Mutating a nanobody against a SiaC family protein

The target was a SiaC family regulatory phosphoprotein domain-containing protein from Cytophagales, and the binder was a nanobody of 115 residues.

Target sequence: MFIENGKNLIVESKKDAYFVPYVNFDADTQHCLVEGESYLEDAFEFYDNMMNWFKEYFKTHQKVVLDCKLSYFNTSSSRALLDLFRLLKEFEDDGKQITVNWYYPKEDHDDMRIEGEDFMDESEMHLNIISY

Starting nanobody: QVQLVESGGGLVQAGGSLRLSCAASGFTYRIGVMAWYRQAPGKEREWVAAIIISSGSTKYADSVKGRFTISRDNAKNTVYLQMNSLKPEDTAVYYCYVDSRGEYWGQGTQVTVSA

Predicted starting complex, target first:
């Protein structure tokens, strides 16, 4: 599922089982992307790999941009995402420079916008809420 | 509140077909995914098929791909599982599953496929 390419974390979308988001965390560009639909058998394991990447990344880096462009996620993914944002808040409180962009489609009756606002309130991590 | 009511189970000979239905009601949030799971005696519950409502995307477990089809009524309150070319190993209790800012399960409907 996860493919390490040097300091990078890459996950390709799978079509044959559950809905697995695309992940591209790139330490060289300091840019991270999570995109697609998240309906996973083990959401905790999936998102824990991403959290572990940030823990390793911030040993040698000071800033990152995370783009989240999710069109759907289930309840277990939601819980795991909250854990991820809480972890990022801890790094930010420790002095790291973190930008989180939460993309939502305008046509989706604001459901995904509200989800981003709820994550911001619950994690205390600032998310830039961006329509597309 | 939220209710999921399954129907359509029964006894069928190998090679036959059944159509399961799940009527969903009482949701206050948009339904995100509707799915079917099944559990055979002495085995763990396994995922069978799912449909993401926003995109219409469907996915199937390898064991049922090409034989089963998940679909939803245009009114968006009923999900179906069309089961063709049934095998004895498809014998199980089939559960409707919905995620809509929470996970919800139906009571299950028995499917029995005789040799």
């Amino acid at each position: 599922m996860f493919i390490e390419n040097g300091k990078n974390l890459i996950v390709e979308s799978k079509k044959d089982a559950y809905f697995v988001p695309y992940v591209n965390f790139d330490a060289d560009t300091q840019h991270c992307l999570v995109e697609g639909e998240s309906y996973l058998e083990d959401a905790f394991e999936f998102y824990d790999n991403m959290m572990n990447w940030f823990k390793e990344y911030f040993k040698t880096h000071q800033k990152v941009v995370l783009d989240c462009k999710l069109s759907y996620f289930n309840t277990s993914s939601s819980r795991a995402l909250l854990d991820l944002f809480r972890l990022l808040k801890e790094f930010e409180d420790d002095g790291k420079q973190i930008t989180v962009n939460w993309y939502y489609p305008k046509e989706d009756h604001d459901d995904m916008r509200i989800e981003g606002e709820d994550f911001m309130d619950e994690s205390e991590m600032h998310l830039n809420i961006i329509s597309y | 509140q939220v209710q999921l009511v399954e129907s359509g189970g029964g006894l069928v000979q190998a090679g036959g077909s059944l159509r399961l239905s799940c009527a969903a009601s009482g949701f206050t949030y948009r339904i995100g995914v509707m799915a079917w799971y099944r559990q055979a005696p002495g085995k763990e519950r396994e995922w069978v098929a799912a449909i993401i409502i926003s995109s219409g995307s469907t996915k199937y477990a390898d064991s049922v791909k090409g034989r089963f089809t998940i679909s939803r009524d245009n009114a968006k309150n009923t999900v179906y599982l069309q089961m063709n070319s049934l095998k004895p190993e498809d014998t199980a209790v089939y559960y409707c599953y919905v995620d809509s800012r929470g996970e919800y399960w139906g009571q299950g409907t028995q499917v029995t496929v005789s040799a």

The site consisted mostly of target loops, bearing Tyr18, Phe19, Glu37, Tyr39, Tyr72 and Asn74, while helices supplied Thr75 and the acidic Asp111, Glu115 and Asp118. Numbering runs sequentially along each chain and follows no antibody scheme. All structures and outcomes here were computational predictions, judged at the interface rather than measured. Each step began from the best design so far, and only improvements were carried forward.

The first step changed Arg30 to Lys in CDR1 and Arg101 to Asn in CDR3. Arg30 had formed a salt bridge with target Asp111, and Arg101 with target Glu115 and Asp118. In this variant, the predicted interaction was strengthened, and both mutations were kept. Lys30 preserved its bridge, Asn101 only grazed target Thr75, and binder Asp99 lost a hydrogen bond to target Tyr72. These contacts did not explain the gain.

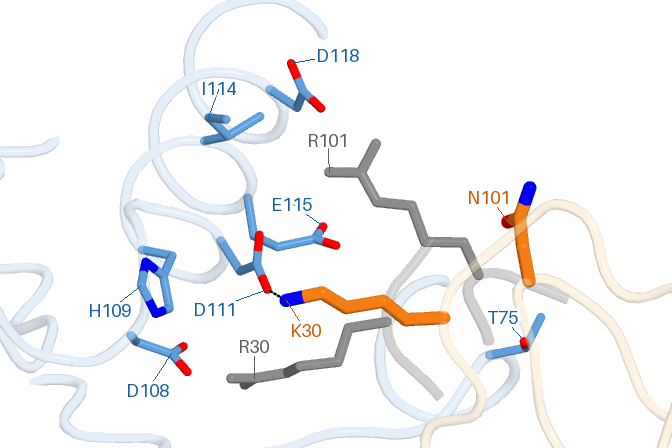
Arg30 to Lys and Arg101 to Asn, with old side chains in gray, new ones in orange, and target residues including Thr75, Asp111, Glu115 and Asp118 in blue. These views use one predicted model apiece and draw its polar contacts as dashes; the discussion ignores those that don't recur across predictions.

The second step changed Tyr97 to Ala and Asp99 to Tyr, both in CDR3. Tyr97 had rested against target Tyr39, while Asp99 had touched target Asn74 and hydrogen-bonded to the side chain and backbone of Thr75. The pair greatly impaired predicted binding. The nanobody could not be placed reliably, perhaps because an aromatic contact vanished just as a bulky ring replaced a compact hydrogen-bond acceptor.

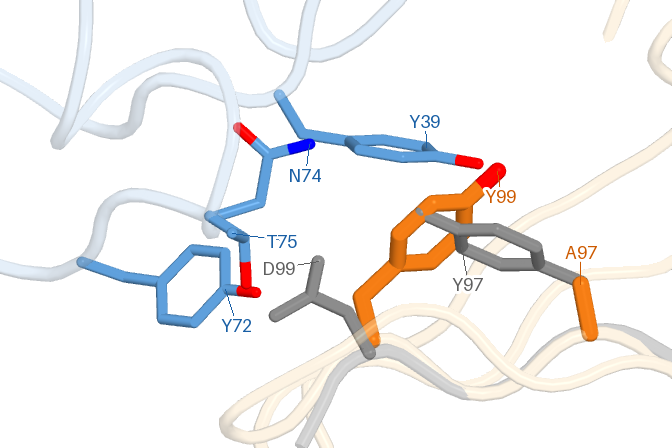
Tyr97 to Ala and Asp99 to Tyr, overlaid on the earlier pose, with target Tyr39, Asn74 and Thr75.

The third step changed Tyr97 to Asn alone, replacing the ring that lay against target Tyr39. This was predicted to disfavor complex formation. Asn97 scarcely reached Tyr39, and binder Lys30, Ala50 and Ser55 lost their respective interactions with target Asp111, Tyr39 and Glu37. A short amide probably could not replace the ring's broad packing surface.

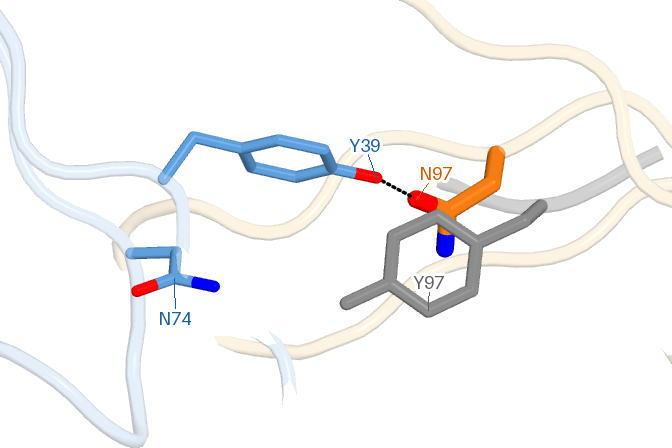
Tyr97 to Asn, with target Tyr39 and Asn74.

The fourth step changed Ala50 to Gly and Lys59 to Tyr in CDR2, where they had touched target Tyr39 and Phe19, respectively. Computed binding was much weaker than for the best design so far. No trustworthy arrangement emerged, so the cost of losing a methyl group could not be separated from that of exchanging a flexible cation for a ring.

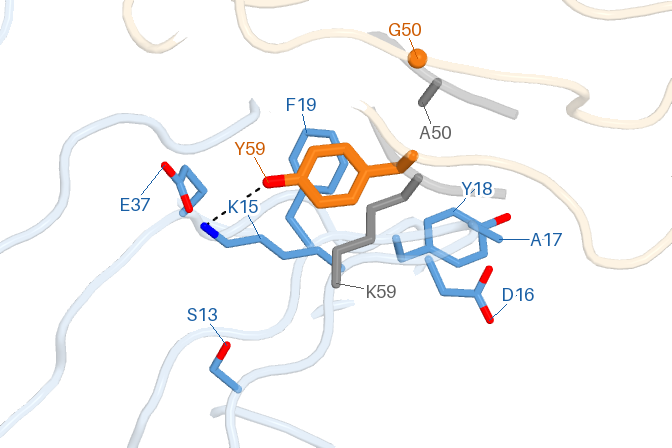
Ala50 to Gly and Lys59 to Tyr, with target residues including Asp16, Tyr18, Phe19 and Glu37.

The fifth step changed Val33 to Leu in CDR1. The valine had sat against target Tyr39 and Tyr72. In the leucine variant, the modelled interaction was weakened. Leu33 also reached target Phe19, and binder Asp99 regained its bond to target Tyr72, but binder Ala50, Ser55 and Ser57 lost interactions. The larger side chain may have crowded CDR2 away from the target.

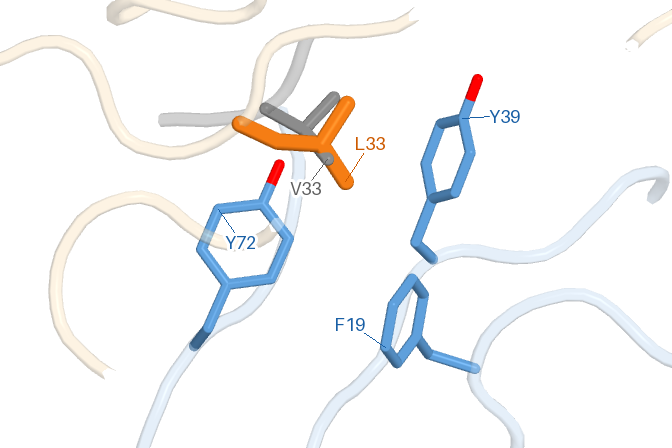
Val33 to Leu, with target Phe19, Tyr39 and Tyr72.

The sixth step changed Thr58 to Leu in CDR2 and Asp99 to Asn. Thr58 had only brushed target Phe19, whereas Asp99 had hydrogen-bonded to target Thr75. Together they severely impaired predicted binding, leaving no dependable model of the complex. Asparagine keeps aspartate's size but loses its charge and swaps an acceptor for a donor, which may have suited Thr75 poorly, although Leu58 could also have contributed.

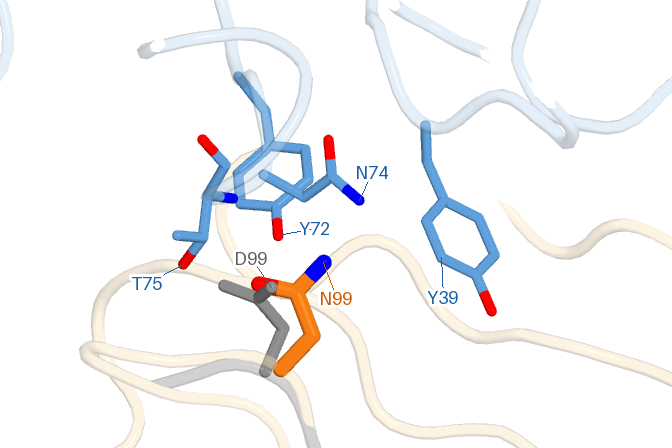
Asp99 to Asn, overlaid on the earlier pose, with target Tyr72, Asn74 and Thr75.

The seventh step changed Ile52 to Val in CDR2, shortening a side chain that touched target Phe19, Glu37 and Tyr72. This was expected to disfavor complex formation. Val52 kept those neighbors, but the nanobody shifted, gaining contacts with target Asp16 and Phe19. Its framework Tyr37 lost a hydrogen bond to target Tyr39, and its Trp47 and Ala50 left target Tyr18 and Tyr39, respectively. Isoleucine's extra carbon probably helped seat the whole binder.

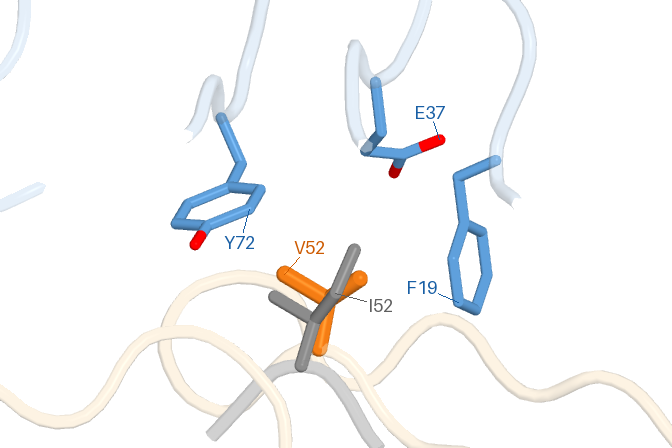
Ile52 to Val, with target Phe19, Glu37 and Tyr72.

The eighth step changed Ser55 to His in CDR2, replacing a hydrogen-bond partner of target Glu37. Predicted binding fell relative to the best design so far. His55 touched Glu37 but bonded to target Ser71 instead, and binder Asp99 recovered its bond to target Tyr72. A small hydroxyl directed at the carboxylate was apparently worth more than these additions.

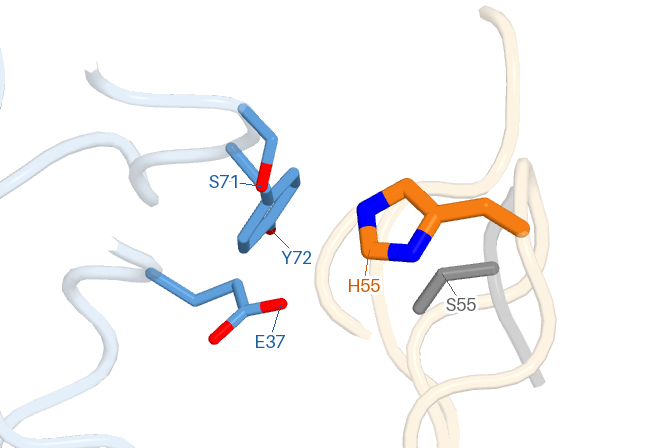
Ser55 to His, with target Glu37, Ser71 and Tyr72.

The ninth step changed Val33 to Met, at the contact with target Tyr39 and Tyr72. In this variant, the computed interaction was greatly weakened, and the binding geometry was unresolved. As with leucine, a longer side chain probably needed more room than the target's rings allowed.

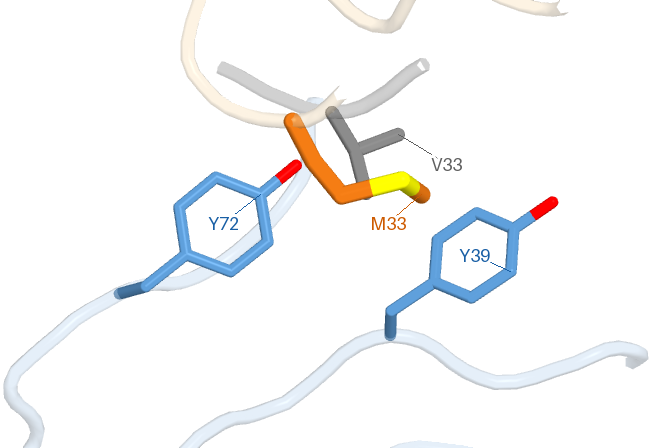
Val33 to Met, with target Tyr39 and Tyr72.

The tenth step changed Val33 to Ala, beside the same target tyrosines. This mutation improved predicted binding and was carried forward. Ala33 gave up target Tyr39 but still touched Tyr72, to which binder Asp99 again hydrogen-bonded. Less bulk probably let the surrounding interface settle more comfortably.

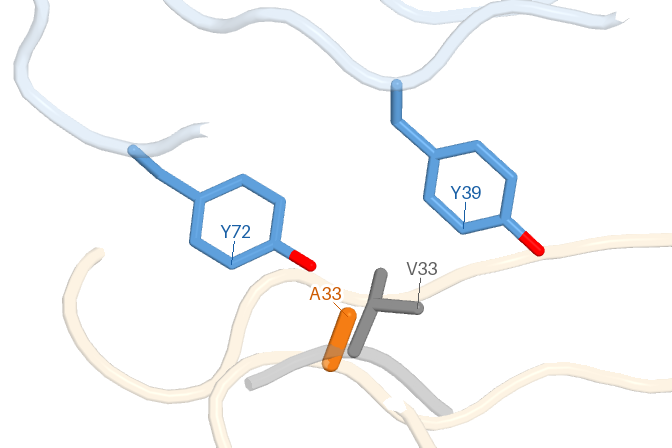
Val33 to Ala, with target Tyr39 and Tyr72.

The eleventh step changed Ser57 to Arg in CDR2 and Tyr97 to Phe. The old residues had leaned on target Phe19 and Tyr39, respectively. The pair was predicted to disfavor complex formation. Those contacts survived, and Arg57 even added a salt bridge to target Glu37, so the contacts offered no explanation. Confining a flexible arginine or losing the tyrosine hydroxyl may have carried a cost.

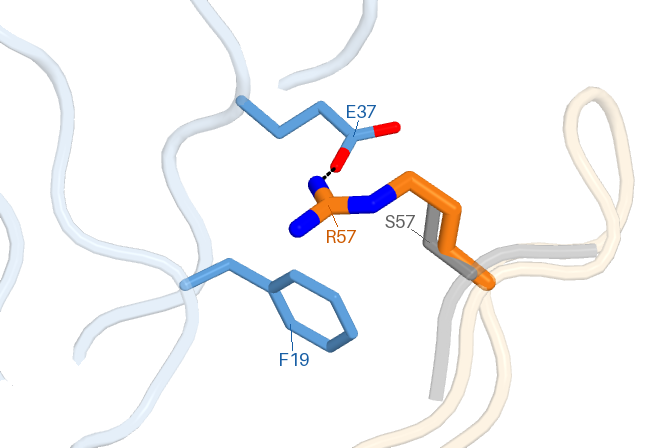
Ser57 to Arg, with target Phe19 and Glu37.

The twelfth step changed Ala33 to Pro, where alanine had touched target Tyr72. Modelled binding dropped far below that of the best design so far. Pro33 reached target Tyr39 as well, but the nanobody moved. Despite new contacts elsewhere, binder Tyr37 and Ala50 lost their hold on target Tyr39, and binder Trp47 left target Tyr18. Proline's added bulk or constrained backbone may have forced the shift.

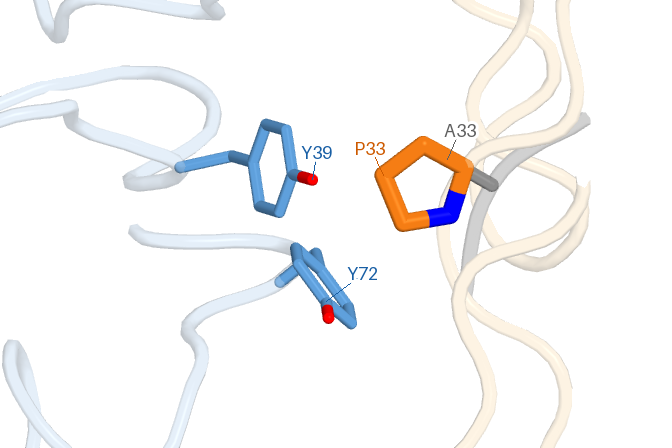
Ala33 to Pro, with the old binder overlaid on the new pose beside target Tyr39 and Tyr72.

The thirteenth step changed Ala33 to Asn and Ser57 to Arg, at contacts with target Tyr72 and Phe19, respectively. In this variant, the predicted interaction was sharply weakened, with no credible placement. Arg57 had allowed a defined complex earlier, so suspicion fell on the larger, polar residue at position 33, though it was never tried alone.

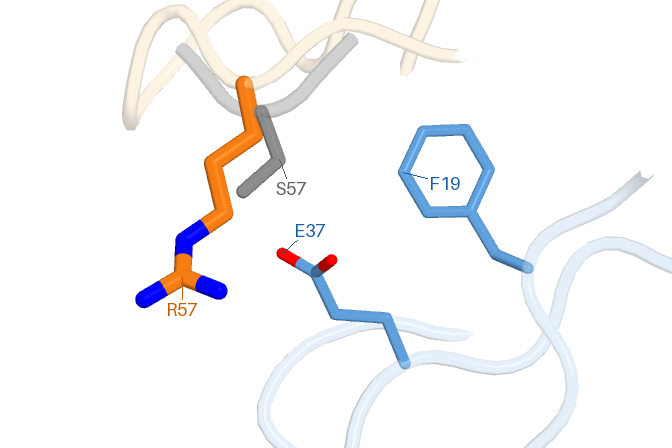
Ser57 to Arg, overlaid on the earlier pose, with target Phe19 and Glu37.

The fourteenth step changed Gly32 to Glu in CDR1, where glycine had made only glancing contact with target Tyr72. This greatly impaired computed binding and left the nanobody's position uncertain. The loop may have needed glycine's small size or backbone freedom, or the new charge may have suited this acidic site poorly.

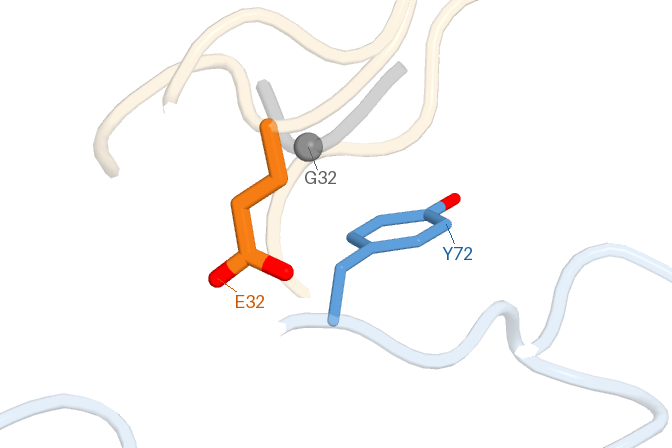
Gly32 to Glu, with target Tyr72.

The fifteenth step changed Thr58 to Tyr and Asp99 to Glu. Thr58 had skimmed target Phe19, and Asp99 had bonded to target Tyr72 and Thr75. The pair was predicted to strongly disfavor complex formation. Tyr58 stayed peripheral, and binder Ser57 gained a bond to target Glu37. Glu99 kept the side-chain bonds but lost the one to Thr75's backbone, while the backbone of binder Gly102 also lost its bond to Thr75. Glutamate was plausibly too long for this network, although its effect was not isolated.

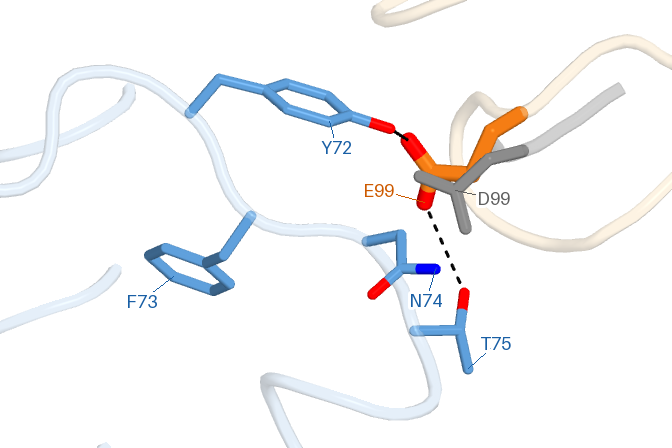
Asp99 to Glu, with target Tyr72, Phe73, Asn74 and Thr75.

The sixteenth step changed Ser57 to His and Asn101 to Lys. Ser57 had rested on target Phe19, and Asn101 had hardly reached target Thr75. Predicted binding improved on the best design so far, and both mutations were kept. His57 retained Phe19 while touching and hydrogen-bonding to target Glu37, and Lys101 formed salt bridges with target Glu115 and Asp118. Binder Lys59 and Glu103 also gained packing against target Tyr18 and Thr75, respectively. Either mutation could have helped by complementing the target's carboxylates.

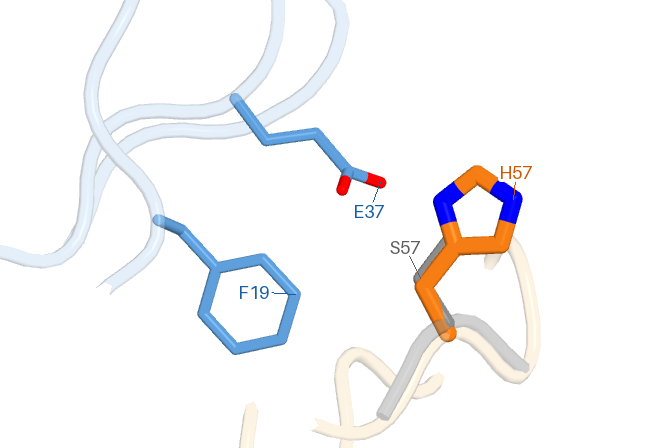
Ser57 to His, with target Phe19 and Glu37.

The seventeenth step changed Ala50 to Leu and Asp99 to Leu. Ala50 had touched target Tyr39, and Asp99 had bonded to target Tyr72 and Thr75. In this variant, the modelled interaction was greatly weakened, and no reliable complex emerged. A leucine side chain cannot make aspartate's hydrogen bonds, and it may also have been too bulky at position 50.

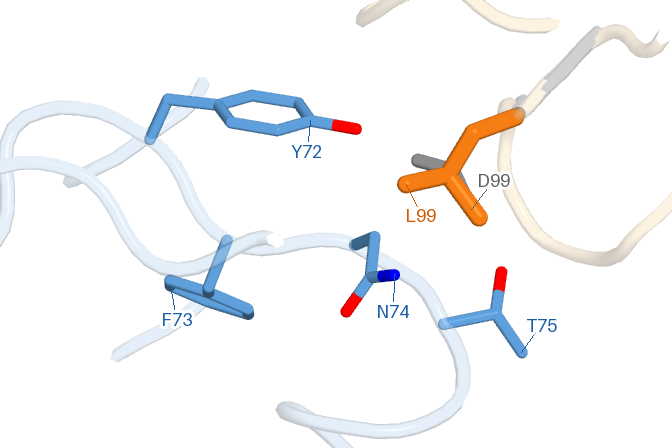
Asp99 to Leu, overlaid on the earlier pose, with target Tyr72, Asn74 and Thr75.

The best design overall came from the sixteenth step and carried Arg30 to Lys, Val33 to Ala, Ser57 to His and Arg101 to Lys. It was predicted to bind far better than the starting nanobody, with moderate confidence in its interface.

Final nanobody: QVQLVESGGGLVQAGGSLRLSCAASGFTYKIGAMAWYRQAPGKEREWVAAIIISSGHTKYADSVKGRFTISRDNAKNTVYLQMNSLKPEDTAVYYCYVDSKGEYWGQGTQVTVSA

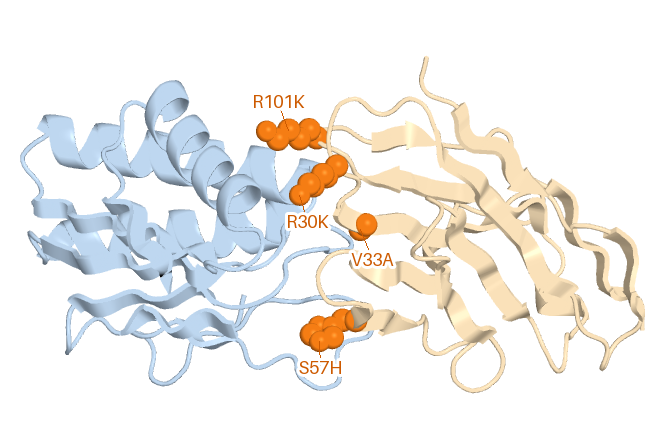
The final complex, with the target in pale blue, the binder in pale orange, and side chains that differ from the start as orange spheres.

Against the target's aromatic loops, the predictions favored a close fit: a small alanine at binder position 33, isoleucine at 52 and tyrosine at 97, supported by Ala50, Lys59 and the unvaried framework Tyr37 and Trp47. They favored hydrogen-bond partners for target Glu37, namely serine at 55 and histidine at 57, and lysines at 30 and 101 facing the acidic helical residues, though the histidine and lysines arrived only in paired mutations. Aspartate at 99 appeared central to holding target Thr75, since every replacement fared far worse, albeit always alongside another mutation. The predictions argued against bulk or proline at 33, glutamate in place of Gly32, histidine at 55, and shorter side chains at 52 or 97.